# Side-chain chemistry at a minibinder interface with a CopG domain protein

A surface that mixes nonpolar and charged groups poses a chemical problem: a binder must cover the former without stripping water from charges it cannot pair. The site studied here, on a ribbon-helix-helix CopG domain-containing protein from Actinomycetes, was such a surface.

Target sequence: MTSALVENLPRETADFLHRRTRRAGAGSVAEHVRHELITLARERAPIDNVVELAAEPDARPLPRPEVDHDAAILRSAYALPDDVWDVLCLRAAATGVPVSDYVHDELIALSRRTTIDDVMWEFGEVQAADPSLDIDFDAVLKAARYARGLD

Starting 68-residue minibinder: MSFEQMMELLDRLASRLGYKDLLIAWFFEEYGDELSEDEVEDVIEYLAYRFDVPEERVRRIYEDMKNR

The predicted pose of the binder on its target:
């Protein structure tokens, strides 16, 4: 059992991933998570500064993480391409954790970075499910900008 | 809308959405002006309980939305 599979994520994170799967029209949550992890690996992350320092000729070796018995299961479950997998493994090593734990924590972090589009879509679904609600979407947008405006 | 109806709506949204600060801000933007001072305190206590966040955080959001 790998800690990064959807069934092993906190309920809030699993619910977030299911909502995005529905919004994207993906065939499965695993297919959507694959897309999210590809995107994550292809965007620069702050830990990449550590990865780059560790790659220098004079660098101290990164701490060796514990053996990750679930790594092959995780990679297979999400069908991760070689380039994506290599980035995730390097970032995990730079962080000092097994890659399954790194991905677990990154999916949790992802679920906390709700976009304005996610918000507007979810309120739209709530409105559609109960047309008697009189949701003021300008108020929703203002609140979303407030909650995200520190970004 | 009555205070009870506001709380029912908020509870439905909270059970579907996990956007703590956003939902708190949205509620106060939408309904903050309809609340008496006593009702605002009841809402702050409820929201802090519902989202498991400090009352001070909820109160700050209320004051921020009131001043926008």
């Amino acid at each position: 059992m790998t800690s990064a599979l959807v069934e092993n994520l906190p309920r809030e994170t699993a619910d977030f991933l299911h909502r995005r799967t529905r919004r994207a029209g993906a065939g499965s949550v695993a297919e959507h998570v694959r897309h999210e992890l590809i995107t994550l690996a292809r965007e620069r992350a702050p830990i990449d500064n550590v990865v780059e320092l560790a790659a220098e000729p004079d660098a101290r070796p990164l701490p060796r993480p514990e053996v990750d018995h679930d790594a092959a299961i995780l990679r297979s479950a999400y069908a991760l391409p070689d380039d994506v997998w290599d980035v995730l493994c390097l970032r995990a090593a730079a962080t000092g954790v097994p890659v399954s734990d790194y991905v677990h924590d990154e999916l949790i972090a992802l679920s906390r970075r709700t976009t304005i589009d996610d918000v507007m879509w979810e309120f739209g679904e709530v409105q559609a499910a109960d047309p008697s609600l009189d949701i003021d979407f300008d108020a929703v947008l203002k609140a979303a900008r407030y909650a995200r405006g520190l970004d | 809308m009555s205070f009870e109806q506001m709380m029912e709506l908020l509870d439905r949204l909270a059970s579907r959405l996990g956007y703590k600060d956003l939902l708190i801000a949205w509620f106060f933007e939408e309904y903050g002006d309809e609340l008496s001072e006593d009702e605002v305190e009841d809402v702050i206590e409820y929201l802090a309980y519902r989202f498991d966040v400090p009352e001070e955080r909820v109160r700050r959001i209320y004051e921020d939305m009131k001043n926008r």

All structures and outcomes below were computed predictions, and none was tested by experiment. Residues numbered above 100 belong to the target, and the others to the binder unless stated otherwise.

Initially, the binder's first helix lay against Phe123, Val126 and Leu133. Its second covered a surface including Val119, Phe123, Val140 and Ala144, while its fourth helix and tail met Tyr146 and Lys142. Each mutant was made from, and compared with, the incumbent, the best design so far.

## Leu22His + Glu30Trp + Arg60Phe

The expectation for Leu22His + Glu30Trp + Arg60Phe was much weaker binding. The mutant could not be placed reliably, so its contacts were unknown. Leu22 had rested among Val119, Phe123 and Ala144, where polar histidine would plausibly lack hydrogen-bond partners, although the other mutations may have contributed.

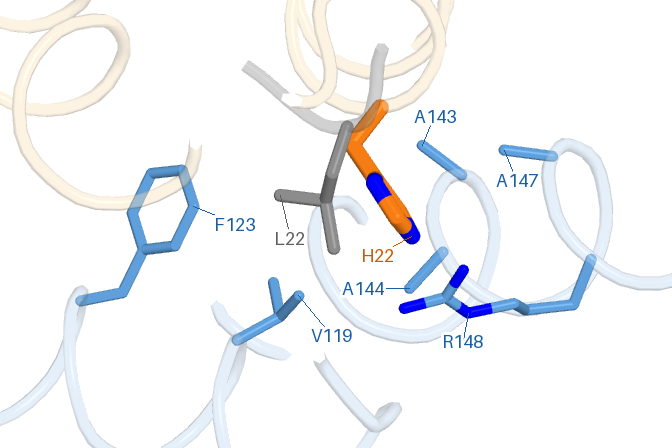
Leu22His near Val119, Phe123 and Ala144, with the old side chain gray, the new one orange and target residues blue. Here and below, any dashes link polar atoms that lie close in one sampled model; some don't hold up in repeat predictions, and the text doesn't count them.

## Tyr19Gln + Leu22Val + Ile61Leu

Tyr19Gln + Leu22Val + Ile61Leu was predicted to be roughly affinity-neutral, and the incumbent stood. Val22 kept leucine's partners and added Ala143, while Gln19 hydrogen-bonded to Thr114, Glu122 and Arg148. These gains may have offset Leu61's near loss of Tyr146 and reduced packing by Leu9 and Leu13.

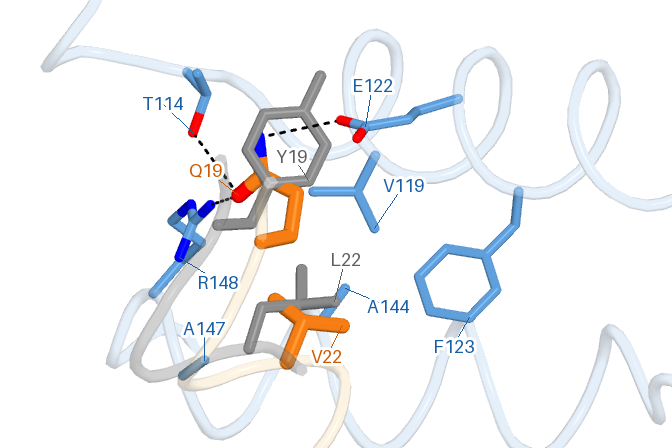
Leu22Val and Tyr19Gln with target Thr114, Val119, Glu122, Phe123 and Arg148.

## Leu9Ile + Arg68Glu

Modelled against the target, Leu9Ile + Arg68Glu gained affinity and became the incumbent. Glu68 kept the backbone hydrogen bond to Lys142 but left Tyr146. Ile9 only grazed Leu133, which Arg12 now contacted while bonding to Ser132. Replacing a positive charge beside Lys142 with a negative one may have helped, though neither mutation was tested alone.

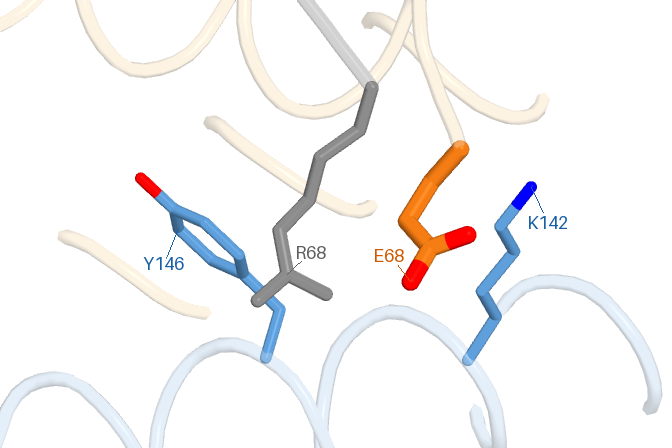
Arg68Glu beside target Lys142 and Tyr146.

## Leu17Glu + Tyr31Arg + Tyr46Glu

Leu17Glu + Tyr31Arg + Tyr46Glu appeared to help predicted binding and was carried forward. Leu17 had touched Glu122, Phe123 and Val126, whereas Glu17 lay against Arg112, a plausible charge match. Met1, Gln5 and Ile9 gained packing as Arg12 lost contacts. Positions 31 and 46 had no persistent target partners before or after, so any contribution was presumably indirect.

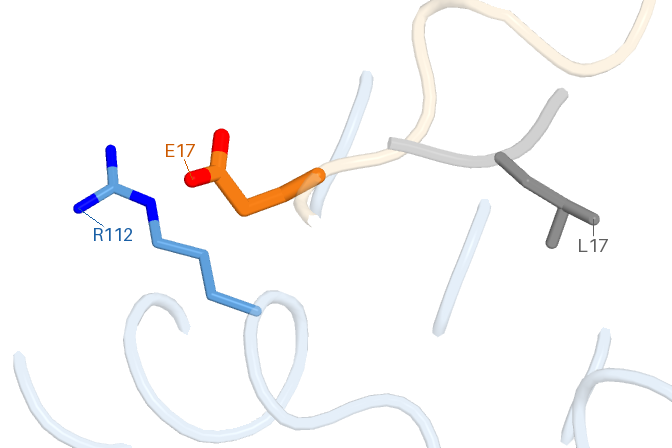
Leu17Glu beside target Arg112, with the old binder superimposed on the new pose.

## Met1Phe + Arg16Ser + Leu22Asn

Met1Phe + Arg16Ser + Leu22Asn was expected to weaken binding greatly, and no dependable complex emerged. Serine could not reproduce Arg16's salt bridge to Glu122, and asparagine brought an amide to Leu22's nonpolar seat. Either might explain the loss, as might a bulkier residue 1 beside Leu133 and Ile135.

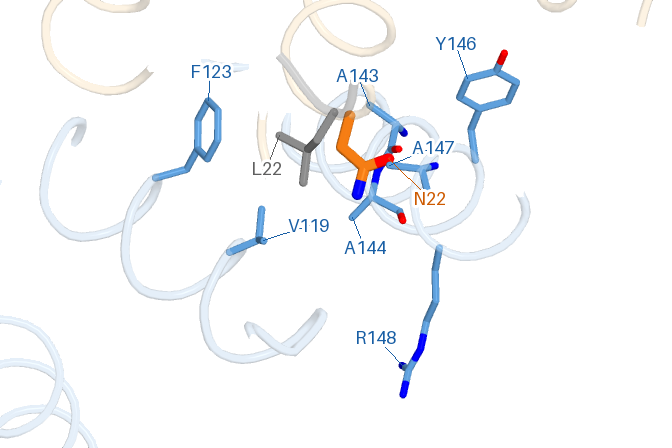
Leu22Asn, superimposed on the earlier pose, among target Val119, Phe123 and Ala144.

## Met1Lys + Glu17Arg + Leu23Ser

The prediction classed Met1Lys + Glu17Arg + Leu23Ser as affinity-reducing. Ser23 lost Phe123, and Lys1 exchanged packing on Leu133 and Ile135 for hydrogen bonds to the target backbone. Arg17 left Arg112 for a salt bridge with the target's Glu12. The new polar interactions apparently did not repay the lost nonpolar burial.

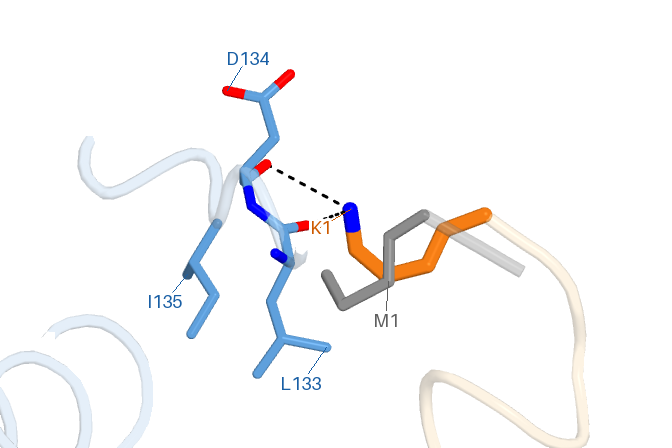
Met1Lys beside target Leu133, Asp134 and Ile135.

## Leu23Phe + Asp64Gln

Leu23Phe + Asp64Gln showed a large loss in computed affinity. Gln64 retained aspartate's hydrogen bond and packing with Tyr146, but Phe23 lost steady contact with Phe123, and Tyr19 slipped off Val119. The larger ring may have disturbed the second helix, although these changes only partly explained so large a loss.

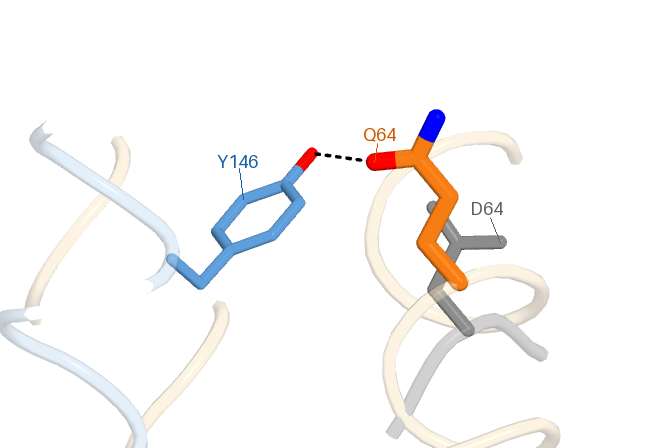
Asp64Gln beside target Tyr146.

## Glu17Arg + Tyr19Val + Asp64Asn

In the model, Glu17Arg + Tyr19Val + Asp64Asn seemed to hurt binding. Arg17 placed positive charge beside Arg112, and the short Val19 kept Thr114 but lost Val119 and the hydrogen bond to Glu122. Since Asn64 preserved the Tyr146 contacts, repulsion and reduced reach were the likelier causes.

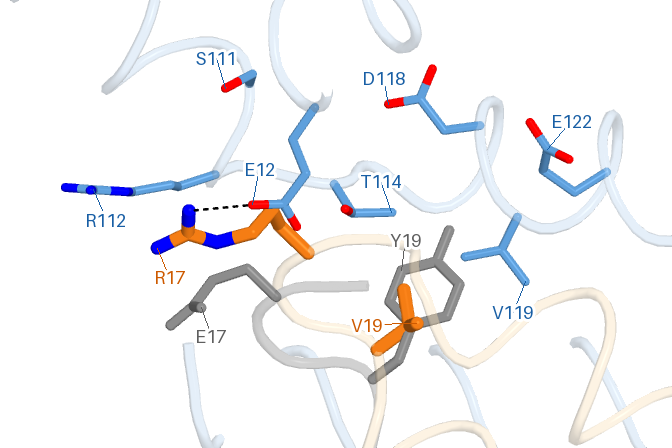
Tyr19Val and Glu17Arg with target Arg112, Thr114, Val119 and Glu122.

## Met1Tyr + Arg12Asn + Leu22Val + Glu30Ile

Much weaker binding was expected of Met1Tyr + Arg12Asn + Leu22Val + Glu30Ile. Val22 lost Phe123, Tyr1 left Leu133 and Ile135, and Ile30 replaced a hydrogen bond to the Asp136 backbone with packing. Tyr19 also lost its bond to Glu122. Valine had been tolerated at position 22 earlier, when it still reached Phe123, suggesting that the accompanying mutations mattered.

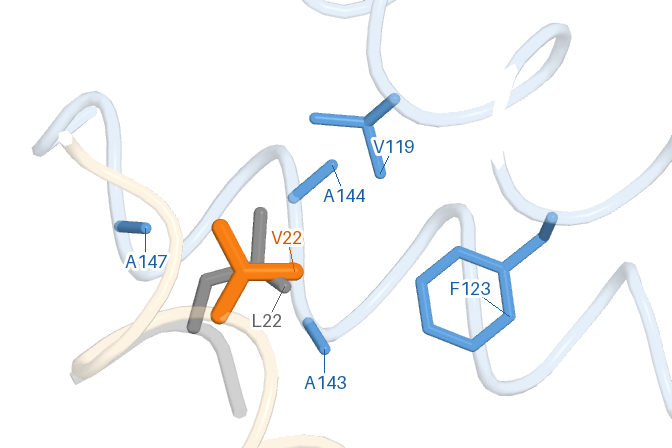
Leu22Val among target Val119, Phe123, Ala143, Ala144 and Ala147.

## Leu10Ile + Ala14Lys + Arg60Lys + Glu68Tyr

Leu10Ile + Ala14Lys + Arg60Lys + Glu68Tyr was predicted to be affinity-enhancing and became the incumbent. Tyr68 gave up glutamate's salt bridge to Lys142, but packed against Lys142 and Tyr146 and made hydrogen bonds involving the backbone with both and with Arg145. The other new residues had no lasting target contact, making tyrosine the probable, though unproven, contributor.

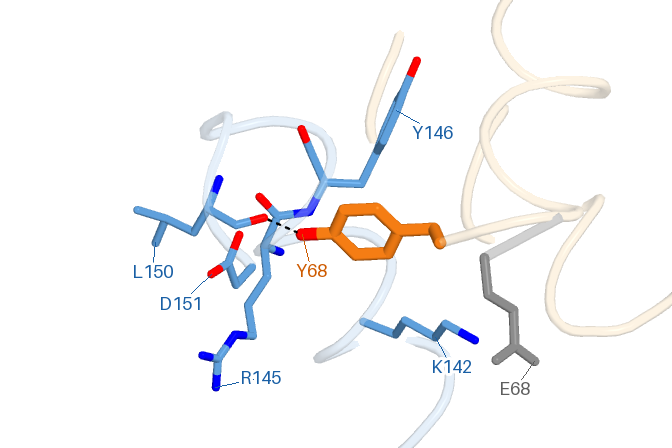
Glu68Tyr with target Lys142, Arg145 and Tyr146.

## Glu17Ile + Trp26Val + Tyr68Arg

Modelled against the target, Glu17Ile + Trp26Val + Tyr68Arg suffered a large loss in affinity. Arg68 merely brushed Lys142, forfeiting tyrosine's network, and Ile17 left Arg112 for Thr114, Val119 and Glu122. Val26 still reached Phe123 and Val140, but with a much smaller side chain. Removing two aromatic residues plausibly reduced burial.

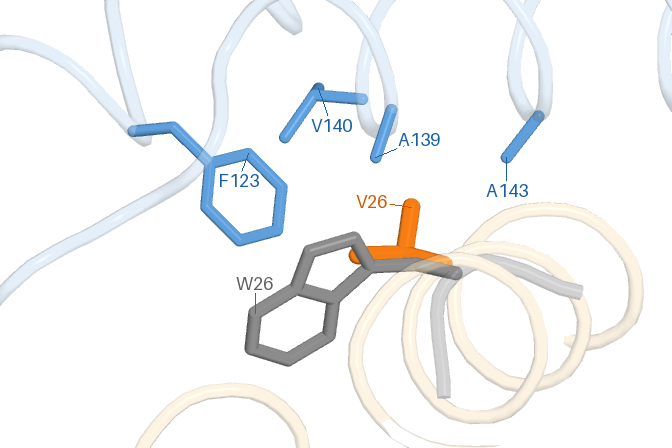
Trp26Val among target Phe123, Ala139, Val140 and Ala143.

## Arg12Asp + Glu17Met + Glu29Lys + Glu30Met

Arg12Asp + Glu17Met + Glu29Lys + Glu30Met appeared to hurt predicted binding severely. Lys29 turned a salt bridge with Lys142 into a meeting of like charges, and Met17 left Arg112. Met30 removed a negative charge beside Asp136, but any relief seemed outweighed by the lost charge complementarity.

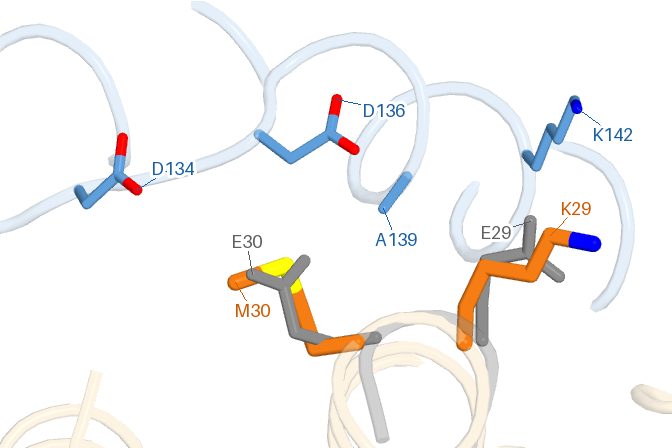
Glu30Met and Glu29Lys with target Asp136, Ala139 and Lys142.

## Leu13Trp + Arg16Val

The expectation for Leu13Trp + Arg16Val was weaker binding. Trp13 kept leucine's partners and added Val126, whereas Val16 lost the Glu122 salt bridge and all steady target contact. Ile9 also left Leu133, and Glu17 left Arg112. The extra aromatic surface apparently could not compensate.

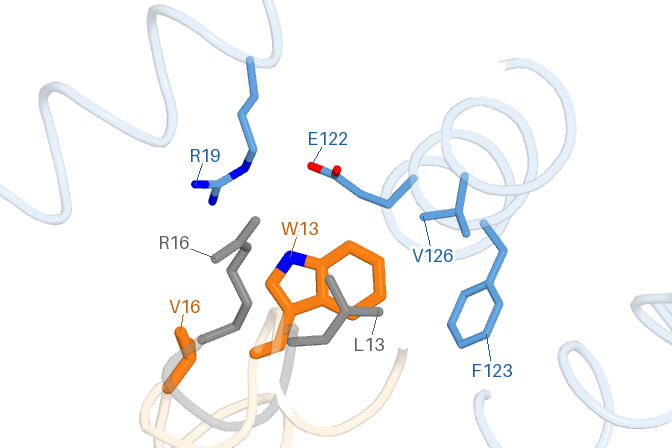
Leu13Trp and Arg16Val with the target's Arg19, Glu122, Phe123 and Val126.

## Leu13Phe + Leu22Ala + Ala25Arg

The prediction classed Leu13Phe + Leu22Ala + Ala25Arg as strongly affinity-reducing. Ala22 no longer reached Val119 or Phe123, and Phe13 shifted from Phe123 to Val126. Arg25 kept alanine's partners, Ala143 and Tyr146, but added bulk and charge. Poorer filling around Phe123 was a reasonable explanation.

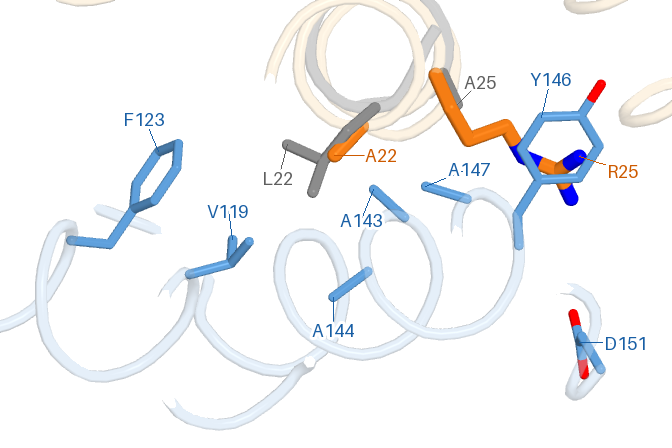
Leu22Ala and Ala25Arg with target Val119, Phe123, Ala143 and Tyr146.

## Arg12Ser + Leu23Phe + Ile61Arg

Arg12Ser + Leu23Phe + Ile61Arg showed a large loss in computed affinity. Phe23 still touched Phe123, and Arg61 kept Tyr146 and added Leu150, although Leu13 left Glu122 and Glu17 left Arg112. The contacts explained little, but both mutants carrying Phe23 had fared very poorly, hinting at a mismatch in shape.

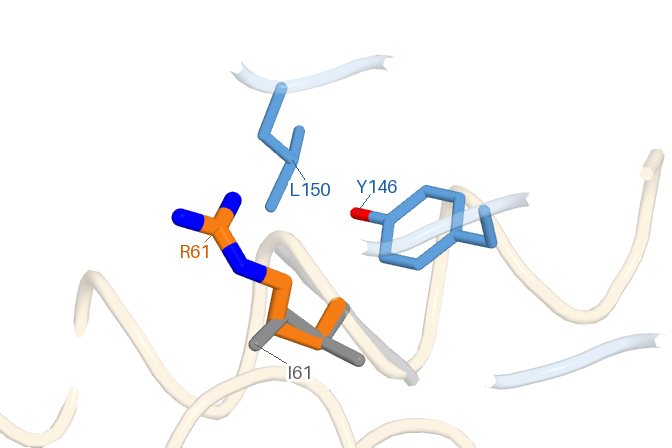
Ile61Arg beside target Tyr146 and Leu150.

## Met1Leu + Asp64Leu + Tyr68Gln

In the model, Met1Leu + Asp64Leu + Tyr68Gln seemed to impair binding. Leu64 lost both the hydrogen bond and the packing with Tyr146, while Gln68 retained only packing against that residue. Leu22 also lost Phe123. Leu1 added Leu133 and Asp134, probably too little to offset the missing hydrogen bonds.

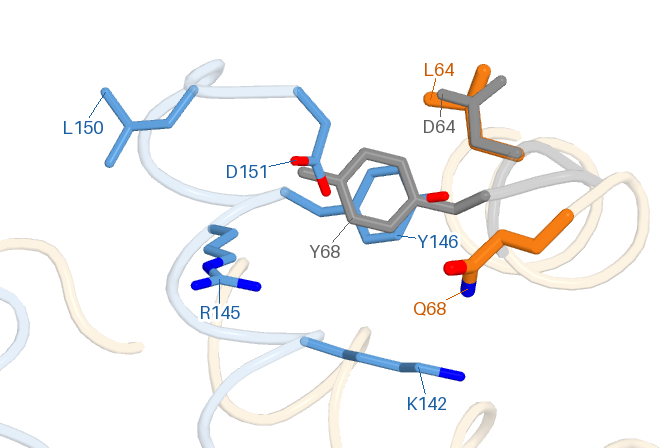
Tyr68Gln and Asp64Leu with target Lys142, Arg145 and Tyr146.

## Arg12Glu + Leu13Val

Arg12Glu + Leu13Val was expected to weaken binding greatly, and its placement was too uncertain to assign contacts. Arg12 had only skimmed Val126, whereas Leu13 had rested on Glu122 and Phe123. Shortening that leucine, or adding negative charge near an acidic stretch of the target, may have unseated the first helix.

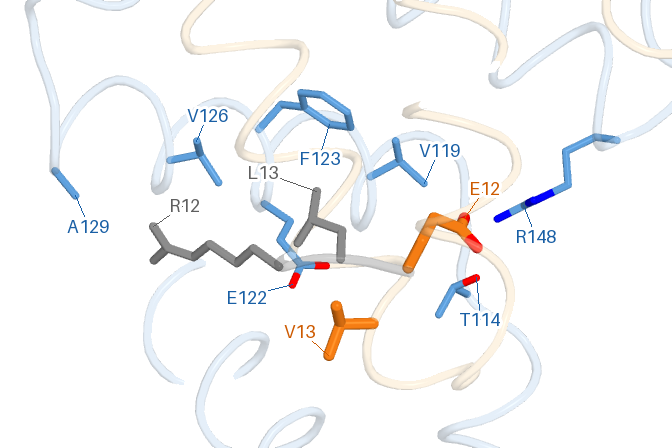
Leu13Val and Arg12Glu, superimposed on the earlier pose, near target Glu122, Phe123 and Val126.

## The final design and the preferences of the site

The best design was the last incumbent, Leu9Ile + Leu10Ile + Ala14Lys + Leu17Glu + Tyr31Arg + Tyr46Glu + Arg60Lys + Arg68Tyr relative to the start. It was predicted to bind far better than the starting design, through a confidently modelled interface.

Final sequence: MSFEQMMEIIDRLKSREGYKDLLIAWFFEERGDELSEDEVEDVIEELAYRFDVPEERVRKIYEDMKNY

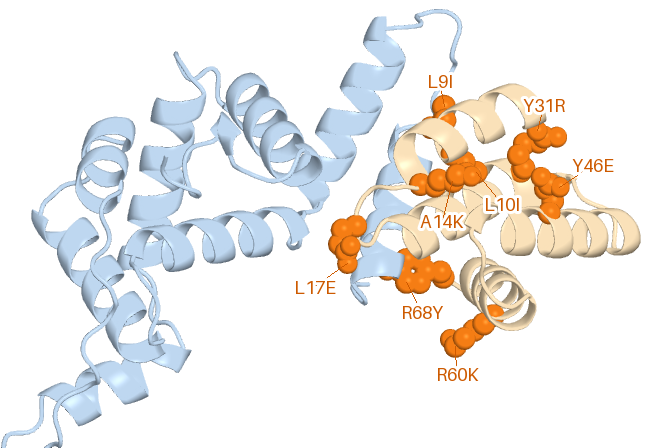
The final complex, with the target pale blue, the binder pale orange and side chains differing from the start as orange spheres.

Because mutations always came in groups, preferences at single positions remained inferences. The predictions favored a nonpolar core around Phe123, supplied by Ile9, Leu13, Leu22, Leu23 and Trp26, with small Ala25 against Ala143. At the rim they favored Arg16 paired with Glu122, Glu17 beside Arg112, Glu29 paired with Lys142, and a residue 19 able to reach Val119 and hydrogen-bond to Glu122. Around Tyr146 they favored nonpolar Ile61 and Met65, a hydrogen-bonding residue 64 and tyrosine at 68.

The predictions disfavored mutants with polar or very small residues at 22, serine or phenylalanine at 23, replacements for Leu13, Trp26 or Tyr68, or positive charge at 17 or 29. New peripheral contacts generally did not rescue a design that had lost core packing or charge pairing.